Target, a MarR-family DNA-binding transcriptional regulator from Alphaproteobacteria: MKRKTDAARVLHTTQEDAVRRQLIEDYDPRDHPAQLVRRVHQKGVHLFTQAVSDSSLSVTQFVALVTLLKVGPLSQSRLGRLTSMDPSTTTVVIRKLVRDGLIRKTRSESDQRTSVLDLTPAGRDCALAHIPASQSAGEDLLAPLTPIERVLFMELLRKLLADGPAPE

Starting design, a 75-residue minibinder: SKEEQYEEFYSFFRRVLREIKKEAKKKGKKKYSKEDYDEMKKSFKETKEYFKKKYKDDSFDELDDDTFMELVRQV

Predicted structure:
């Protein structure tokens, strides 16, 4: 009884170790779809940075400026949500843009606890001036793909980003 | 329905043509070269193969050169 139980525990543990070892050997996190998407995104950031190398404008700063250009004045929390930035990143981006005179921050008339963000004339000019570079960087990112592959890739990305079908 | 699938094909292939047109415009071309038309025709064949596999339907082979030229004209 006692030796039979010990032998079963040893055998079970040895089988668990073999399974764990094989699992680790077969797993490569670089092939995970989330990691592949992250690496493609990082390539896009690099291409954008090169395309705007005549300025210190980051991708996140540019996206914030263009979002304000398209939507108009926004709260800090809404800008963060629309641009998919976490709150700490949003705070850093806003501080930089205010310091550089590209956006202005004022108190909301309806709620003095909240801030309203809006473009300055310089911010509008900066956003408009860099749209062609952003478009070119996007084209360069997809350049290794054939025309049919580019169309399919964008469709698949939009499909992955869909919240799921919801009736409106 | 078959009509909806063909409309999906037309919409898809027009987008492929716009990608080719963007590349030609980026090179400063005012007219499409033979190479551009060859790429468009190759892409038409590839789109047919994609839709044949997607819907398991060889009838997409029936989309002919007249259809191709009409779609090129529209873009």
């Amino acid at each position: 009884m006692k030796r039979k139980t010990d032998a079963a525990r040893v055998l079970h543990t040895t089988q668990e170790d073999a399974v764990r070892r094989q699992l680790i050997e077969d797993y490569d996190p670089r092939d995970h779809p989330a990691q592949l998407v992250r690496r493609v995104h990082q390539k896009g950031v690099h291409l954008f940075t090169q395309a705007v190398s005549d300025s210190s404008l980051s991708v996140t700063q540019f996206v914030a400026l263009v979002t304000l250009l398209k939507v108009g004045p926004l709260s800090q929390s809404r800008l963060g949500r629309l641009t998919s930035m976490d709150p700490s990143t949003t705070t850093v981006v806003i501080r930089k843009l205010v310091r550089d005179g590209l956006i202005r921050k004022t108190r909301s008339e309806s709620d003095q606890r909240t801030s309203v963000l809006d473009l300055t004339p310089a911010g509008r000019d900066c956003a408009l001036a860099h749209i062609p570079a952003s478009q070119s960087a996007g084209e360069d990112l997809l350049a290794p793909l054939t025309p049919i592959e580019r169309v399919l890739f964008m469709e698949l990305l939009r499909k992955l980003l869909a919240d799921g079908p919801a009736p409106e | 329905s078959k009509e909806e699938q063909y409309e999906e094909f037309y919409s898809f292939f027009r987008r492929v043509l716009r990608e080719i047109k963007k590349e030609a415009k980026k090179k400063g071309k005012k007219k499409y070269s033979k190479e551009d038309y060859d790429e468009m025709k190759k892409s038409f064949k590839e789109t047919k193969e994609y839709f044949k596999k997607k819907y398991k339907d060889d009838s997409f082979d029936e989309l002919d050169d007249d259809t191709f030229m009409e779609l090129v004209r529209q873009v």

The site was a helical patch of the target, where nonpolar P147, I148, V151 and L152 lay among charged E139, D140, R150 and E155. Residues numbered above 75 are the target's, and the rest are the binder's. On the binder's first helix, F12, V16 and I20 met the nonpolar patch, while R15 formed a salt bridge with E155, E19 and E23 with R150, and K26 with E139 and D140. On the second helix, E46 rested against I148 and Y50 against L152.

Every structure and outcome here was computed, and none was measured in an experiment. Each variant was compared with the working design, the best one up to that point.

## Variant 1: positions 20, 22 and 46

With I20G, K22G and E46I, computed binding fell sharply. I20 had lain against P147 and E46 against I148, while K22 only grazed E139. The variant could not be placed reliably on the target. Glycine removes the side chain and favors unwinding, so the first helix may have suffered. The starting design was kept.

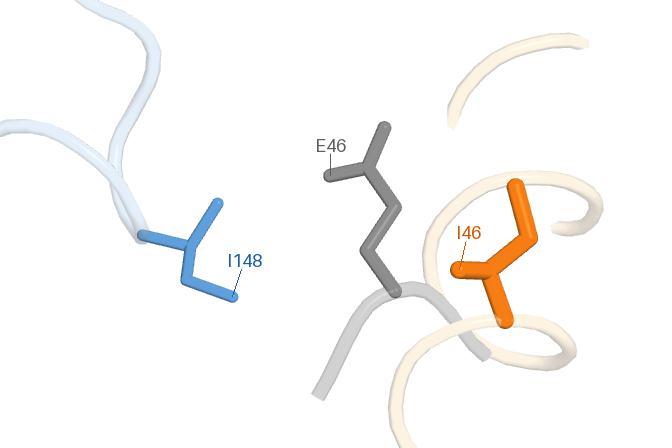
E46I beside target I148, with the variant overlaid on the earlier pose, the old side chain gray, the new one orange and the target blue. The close-ups each come from a single predicted structure, whose polar contacts are dashed; the text counts only contacts that most of the models share.

## Variant 2: positions 12 and 46

F12L with E46S was expected to be a weaker binder and was dropped. F12 had spanned I148, V151 and E155. Both edits shrank side chains next to I148, possibly leaving it less covered, but the new binding mode was too uncertain to tell.

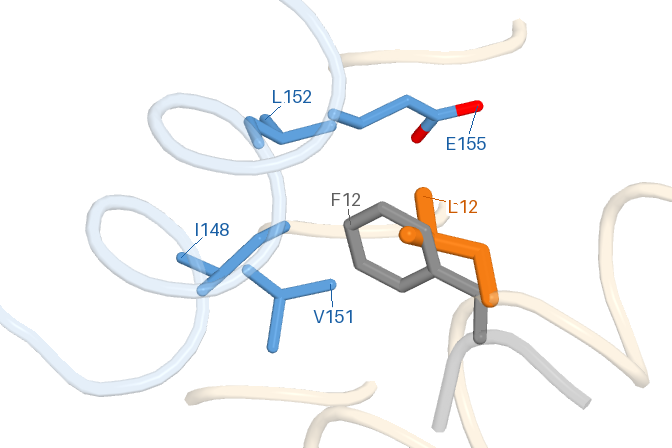
F12L with target I148, V151, L152 and E155.

## Variant 3: position 23

E23M came out ahead in the prediction. The glutamate had paired with R150, whereas methionine lay against both R150 and P147. A flexible nonpolar chain can cover a proline ring and an arginine's hydrocarbon stem, which apparently outweighed the lost charge pair. Elsewhere, K26 gained a hydrogen bond to S136, F12 and R15 lost their close contact with E155, and E19 lost its salt bridge to R150. This became the working design.

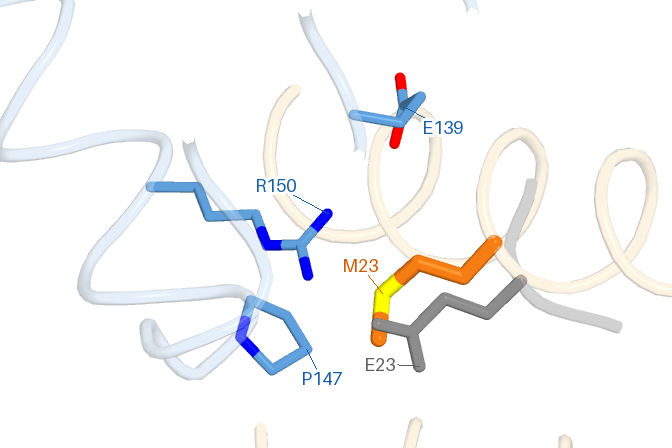
E23M with target E139, P147 and R150.

## Variant 4: positions 12, 15 and 39

F12L, R15E and E39I left computed binding about level. F12 had by now reached I148, V151 and L152, but leucine kept only L152. E15 touched V151 as arginine had, and I39 merely brushed P147, which E39 had rested against. E19 regained its bridge to R150 and T47 met I148, while K26 lost its bridge to D140. Gains and losses may have cancelled, and the edits were not kept.

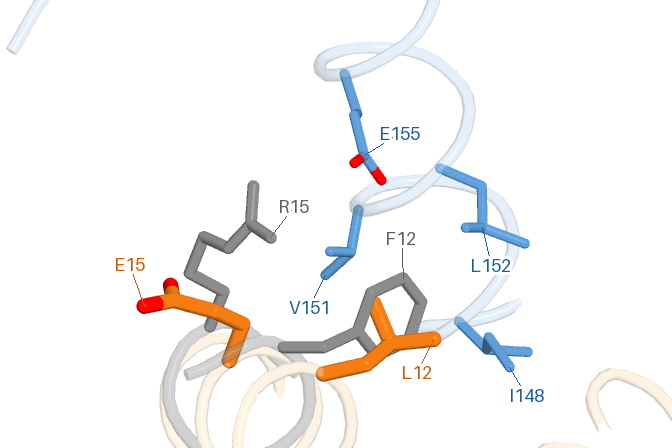
F12L and R15E with target I148, V151, L152 and E155.

## Variant 5: positions 12 and 16

By the model, F12H with V16A was far less likely to bind. F12 and V16 had together covered P147, I148, V151 and L152. A more polar ring and a shorter side chain probably weakened this hydrophobic center, although no trustworthy placement emerged. Both edits were discarded.

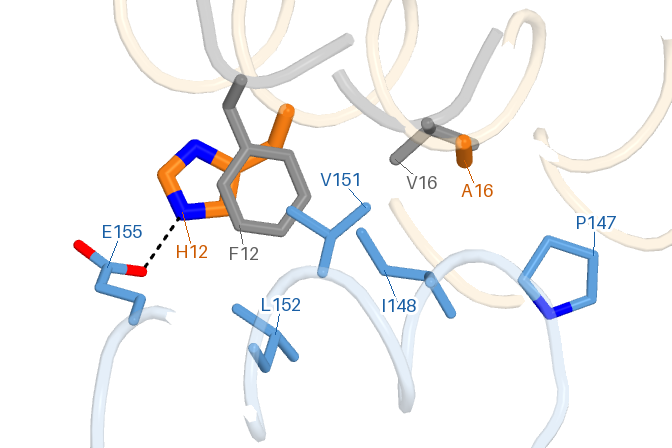
F12H and V16A with target P147, I148, V151, L152 and E155.

## Variant 6: positions 12, 15 and 26

F12L, R15I and K26H fell far behind in the prediction and were set aside. The old residues had stretched across the site, from F12 and R15 at V151 to K26 at S136, E139 and D140. The new arrangement was unresolved, so the loss could not be traced to one edit.

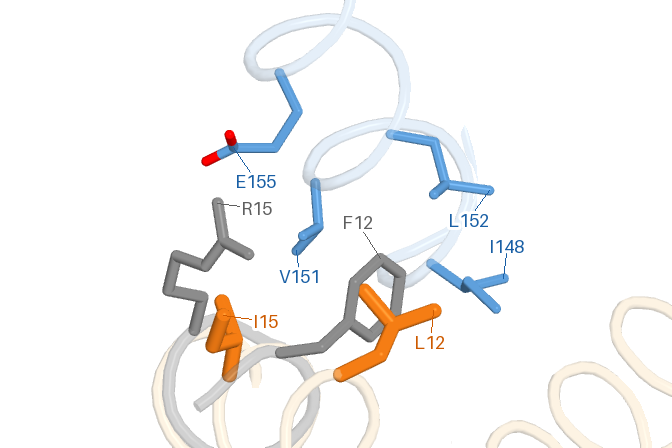
F12L and R15I with target I148, V151, L152 and E155.

## Variant 7: positions 15 and 26

Computed binding went up with R15K and K26H. R15 had touched only V151, and lysine added a salt bridge to E155. K26 had hydrogen-bonded to S136, touched E139 and paired with D140; histidine lay against S136 and E139 and hydrogen-bonded to D140. F12 also regained E155. Both new side chains plausibly suited the site's acidic edges, though their shares were not separated. Both joined M23 in the working design.

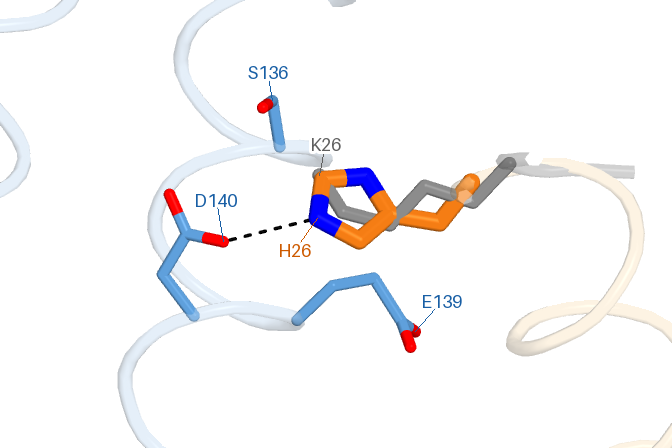
K26H with target S136, E139 and D140.

## Variant 8: positions 12 and 26

F12K with H26N was less likely to bind, by the model. K12 formed a salt bridge with E155 and still reached I148 and L152, but gave up V151. N26 lost histidine's contacts with S136 and D140 and scarcely reached E139. The added charge pair seemingly could not repay the loss of both rings, and the working design stood.

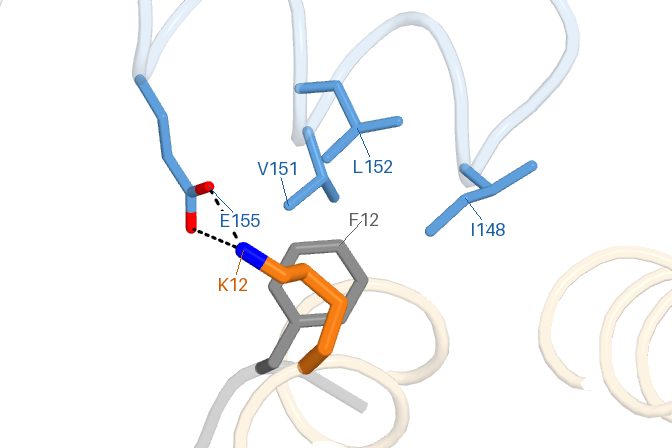
F12K with target I148, V151, L152 and E155.

## Variant 9: positions 23 and 39

M23I and E39S came out roughly even in the prediction. Isoleucine kept methionine's contact with R150 but not with P147, and serine, shorter than glutamate, only skimmed P147. The contacts did not explain why these losses cost so little. Neither edit was adopted.

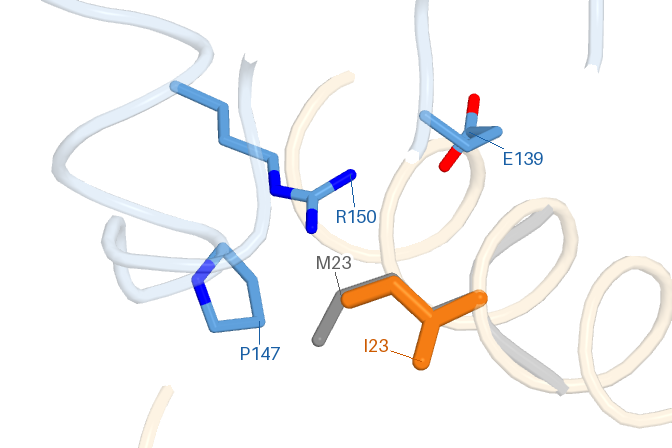
M23I with target E139, P147 and R150.

## Variant 10: positions 19, 22 and 39

The variant carrying E19F, K22R and E39D was expected to be a much weaker binder. E19 had touched P147 and paired with R150, despite lying near the like-charged E139; E39 had touched P147, and K22 had been marginal. Phenylalanine cannot form that salt bridge, a possible cause, but the model found no dependable fit. The variant was dropped.

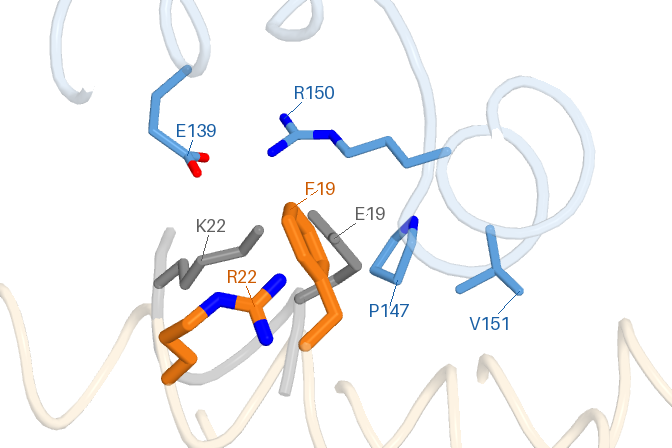
E19F and K22R with target E139, P147, R150 and V151.

## Variant 11: positions 16, 20 and 47

V16M, I20W and T47F sent computed binding steeply down. V16 had nestled against P147, I148 and V151, with I20 on P147 and T47 just reaching I148. All the replacements were larger and may have crowded this patch, though their positions remained uncertain. None was retained.

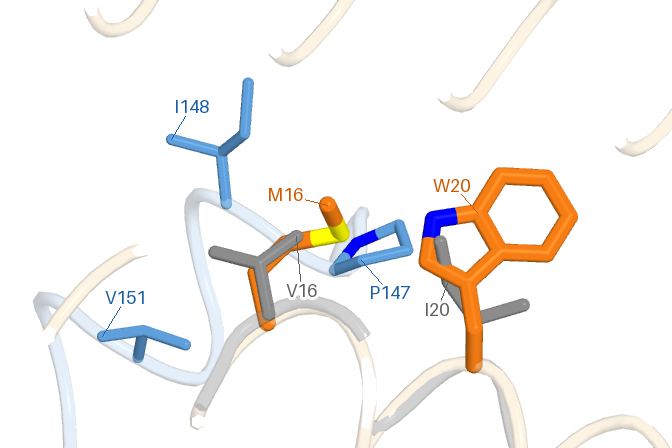
V16M and I20W with target P147, I148 and V151.

## Variant 12: positions 15 and 22

K15Y with K22E came out far behind in the prediction and was discarded. Tyrosine kept lysine's contact with V151 but lost the salt bridge to E155. Position 22 still only grazed E139, now with a like charge. Removing positive charges near target glutamates probably hurt.

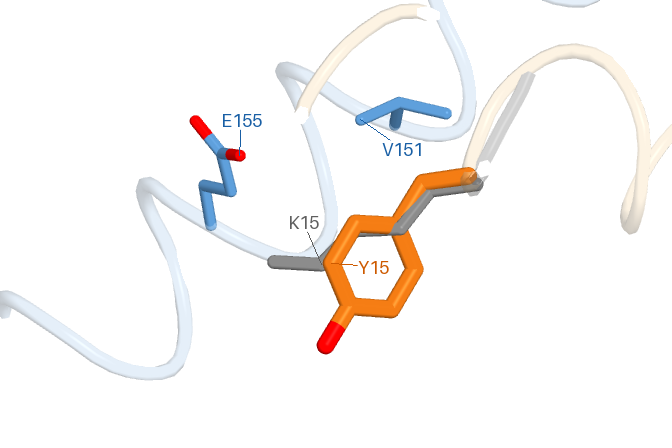
K15Y with target V151 and E155.

## Variant 13: positions 12 and 23

F12Y and M23Y made the design much less likely to bind, by the model. F12 had covered I148, V151, L152 and E155, and M23 had covered P147 and R150. A hydroxyl on the nonpolar patch or a rigid ring at 23 could have interfered, but no reliable complex was predicted. The working design was unchanged.

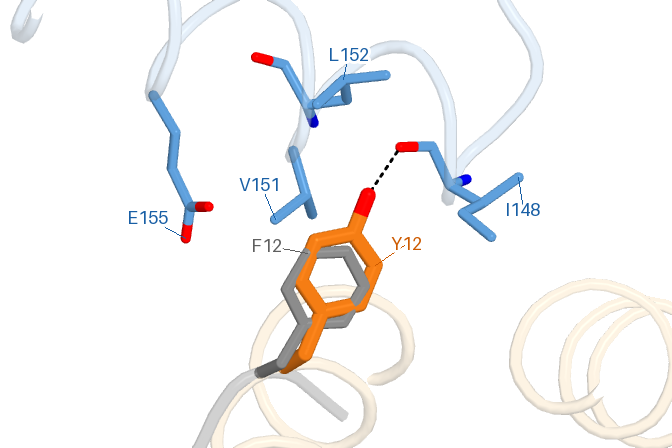
F12Y with target I148, V151, L152 and E155.

## Variant 14: positions 1, 31 and 39

With S1G, K31E and E39L, the design was expected to be a stronger binder. Positions 1 and 31 sat in loops and had no lasting target contact before or after. L39 rested against P147 as glutamate had. Leucine may suit that nonpolar ring better, but the edit was not tested alone. All three entered the working design.

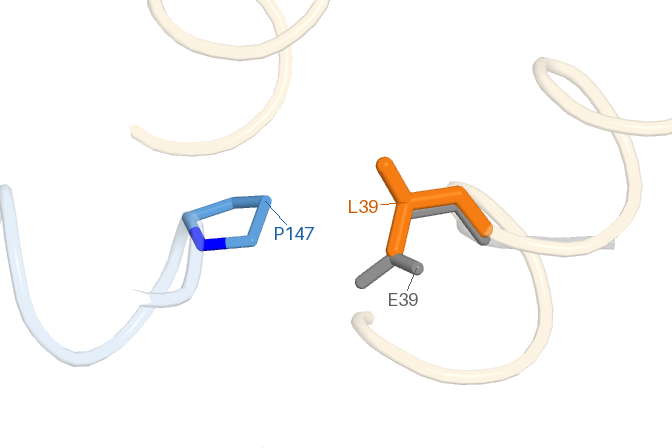
E39L with target P147.

## Variant 15: positions 16 and 19

Computed binding dropped heavily with V16M and E19Y. Methionine kept valine's partners, P147, I148 and V151. Y19 lay against L142, R150 and V151, giving up glutamate's contact with P147 and its salt bridge to R150. M23 also lost P147. The missing bridge or the added bulk may have been responsible, and both edits were left behind.

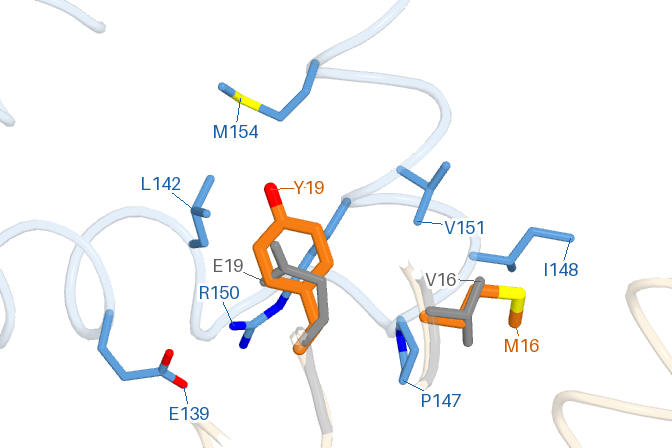
E19Y and V16M with target E139, L142, P147, I148, R150, V151 and M154.

## Variant 16: positions 16 and 22

V16F with K22R was expected to bind far more weakly and was not kept. K22 had hardly touched E139, whereas V16 sat amid P147, I148 and V151. An oversized ring at 16 was therefore the likelier cause, though the model could not settle on a binding mode.

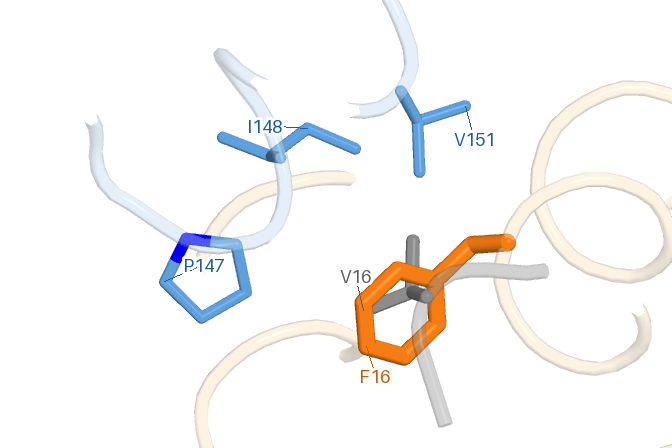
V16F with target P147, I148 and V151.

## Variant 17: positions 15, 46 and 50

K15L, E46S and Y50F finished far behind in the prediction. Leucine still touched V151 but could not pair with E155. Position 46 stayed at the fringe of I148, and F50 met L152 as tyrosine had. The lost salt bridge was the clearest change, and the variant was dropped.

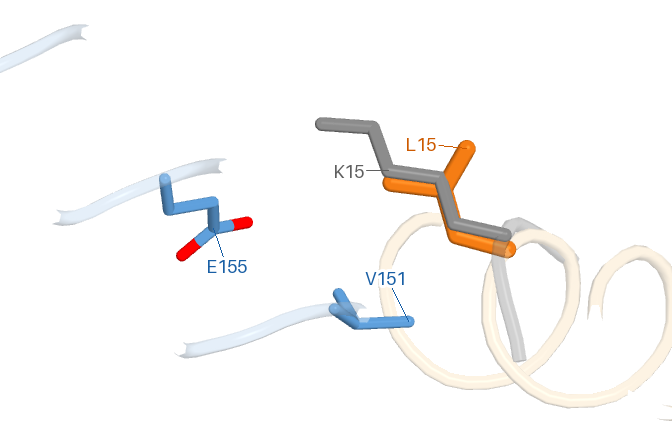
K15L with target V151 and E155.

## Variant 18: position 15

K15Y alone lowered computed binding and was not adopted. Tyrosine again kept V151 and lost the bridge to E155, while E19 lost contact with P147. This isolated edit supported a role for lysine's charge. The steeper fall in variant 12 suggested that K22E had added a penalty, although the working design had changed in between.

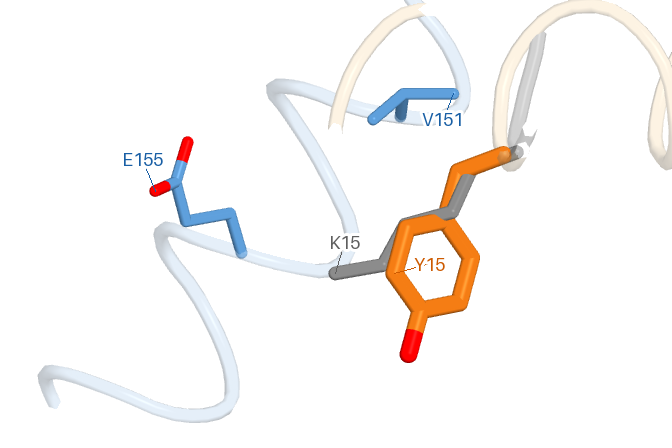
K15Y with target V151 and E155.

## The resulting design

Variant 14 was the best overall: GKEEQYEEFYSFFRKVLREIKKMAKHKGKKEYSKEDYDLMKKSFKETKEYFKKKYKDDSFDELDDDTFMELVRQV

It carried S1G, R15K, E23M, K26H, K31E and E39L. It was expected to be a much stronger binder than the start, and its interface was predicted with confidence.

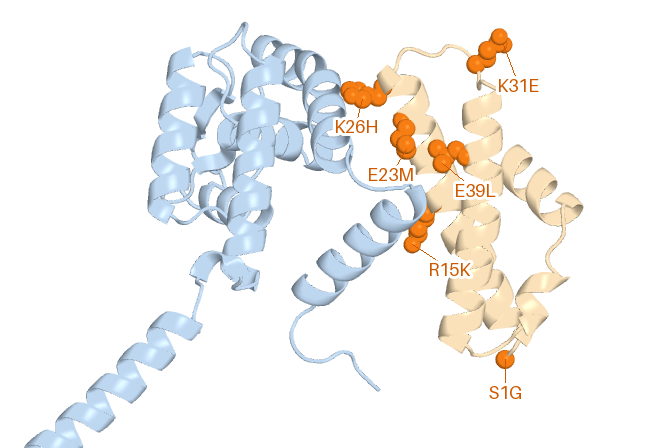
The whole final complex, with the target pale blue, the binder pale orange and side chains that differ from the start as orange spheres.

## What this target wants

The predictions favored a closely fitted nonpolar center: F12 over I148, V151 and L152, compact V16 against P147, I148 and V151, and Y50 on L152. Around P147 they favored I20, L39 and a nonpolar side chain at 23, where methionine was the only improvement shown by a lone edit. At the edges they favored complementary polar groups, with K15 pairing with E155, E19 pairing with R150, and H26 hydrogen-bonding to D140.

They disfavored changing the size of V16, putting polar groups at 12, introducing glycines into the first helix, and trading the salt bridges of K15 or E19 for aromatic or aliphatic contact. Most of these warnings came from combined edits, so they were less certain for any one position.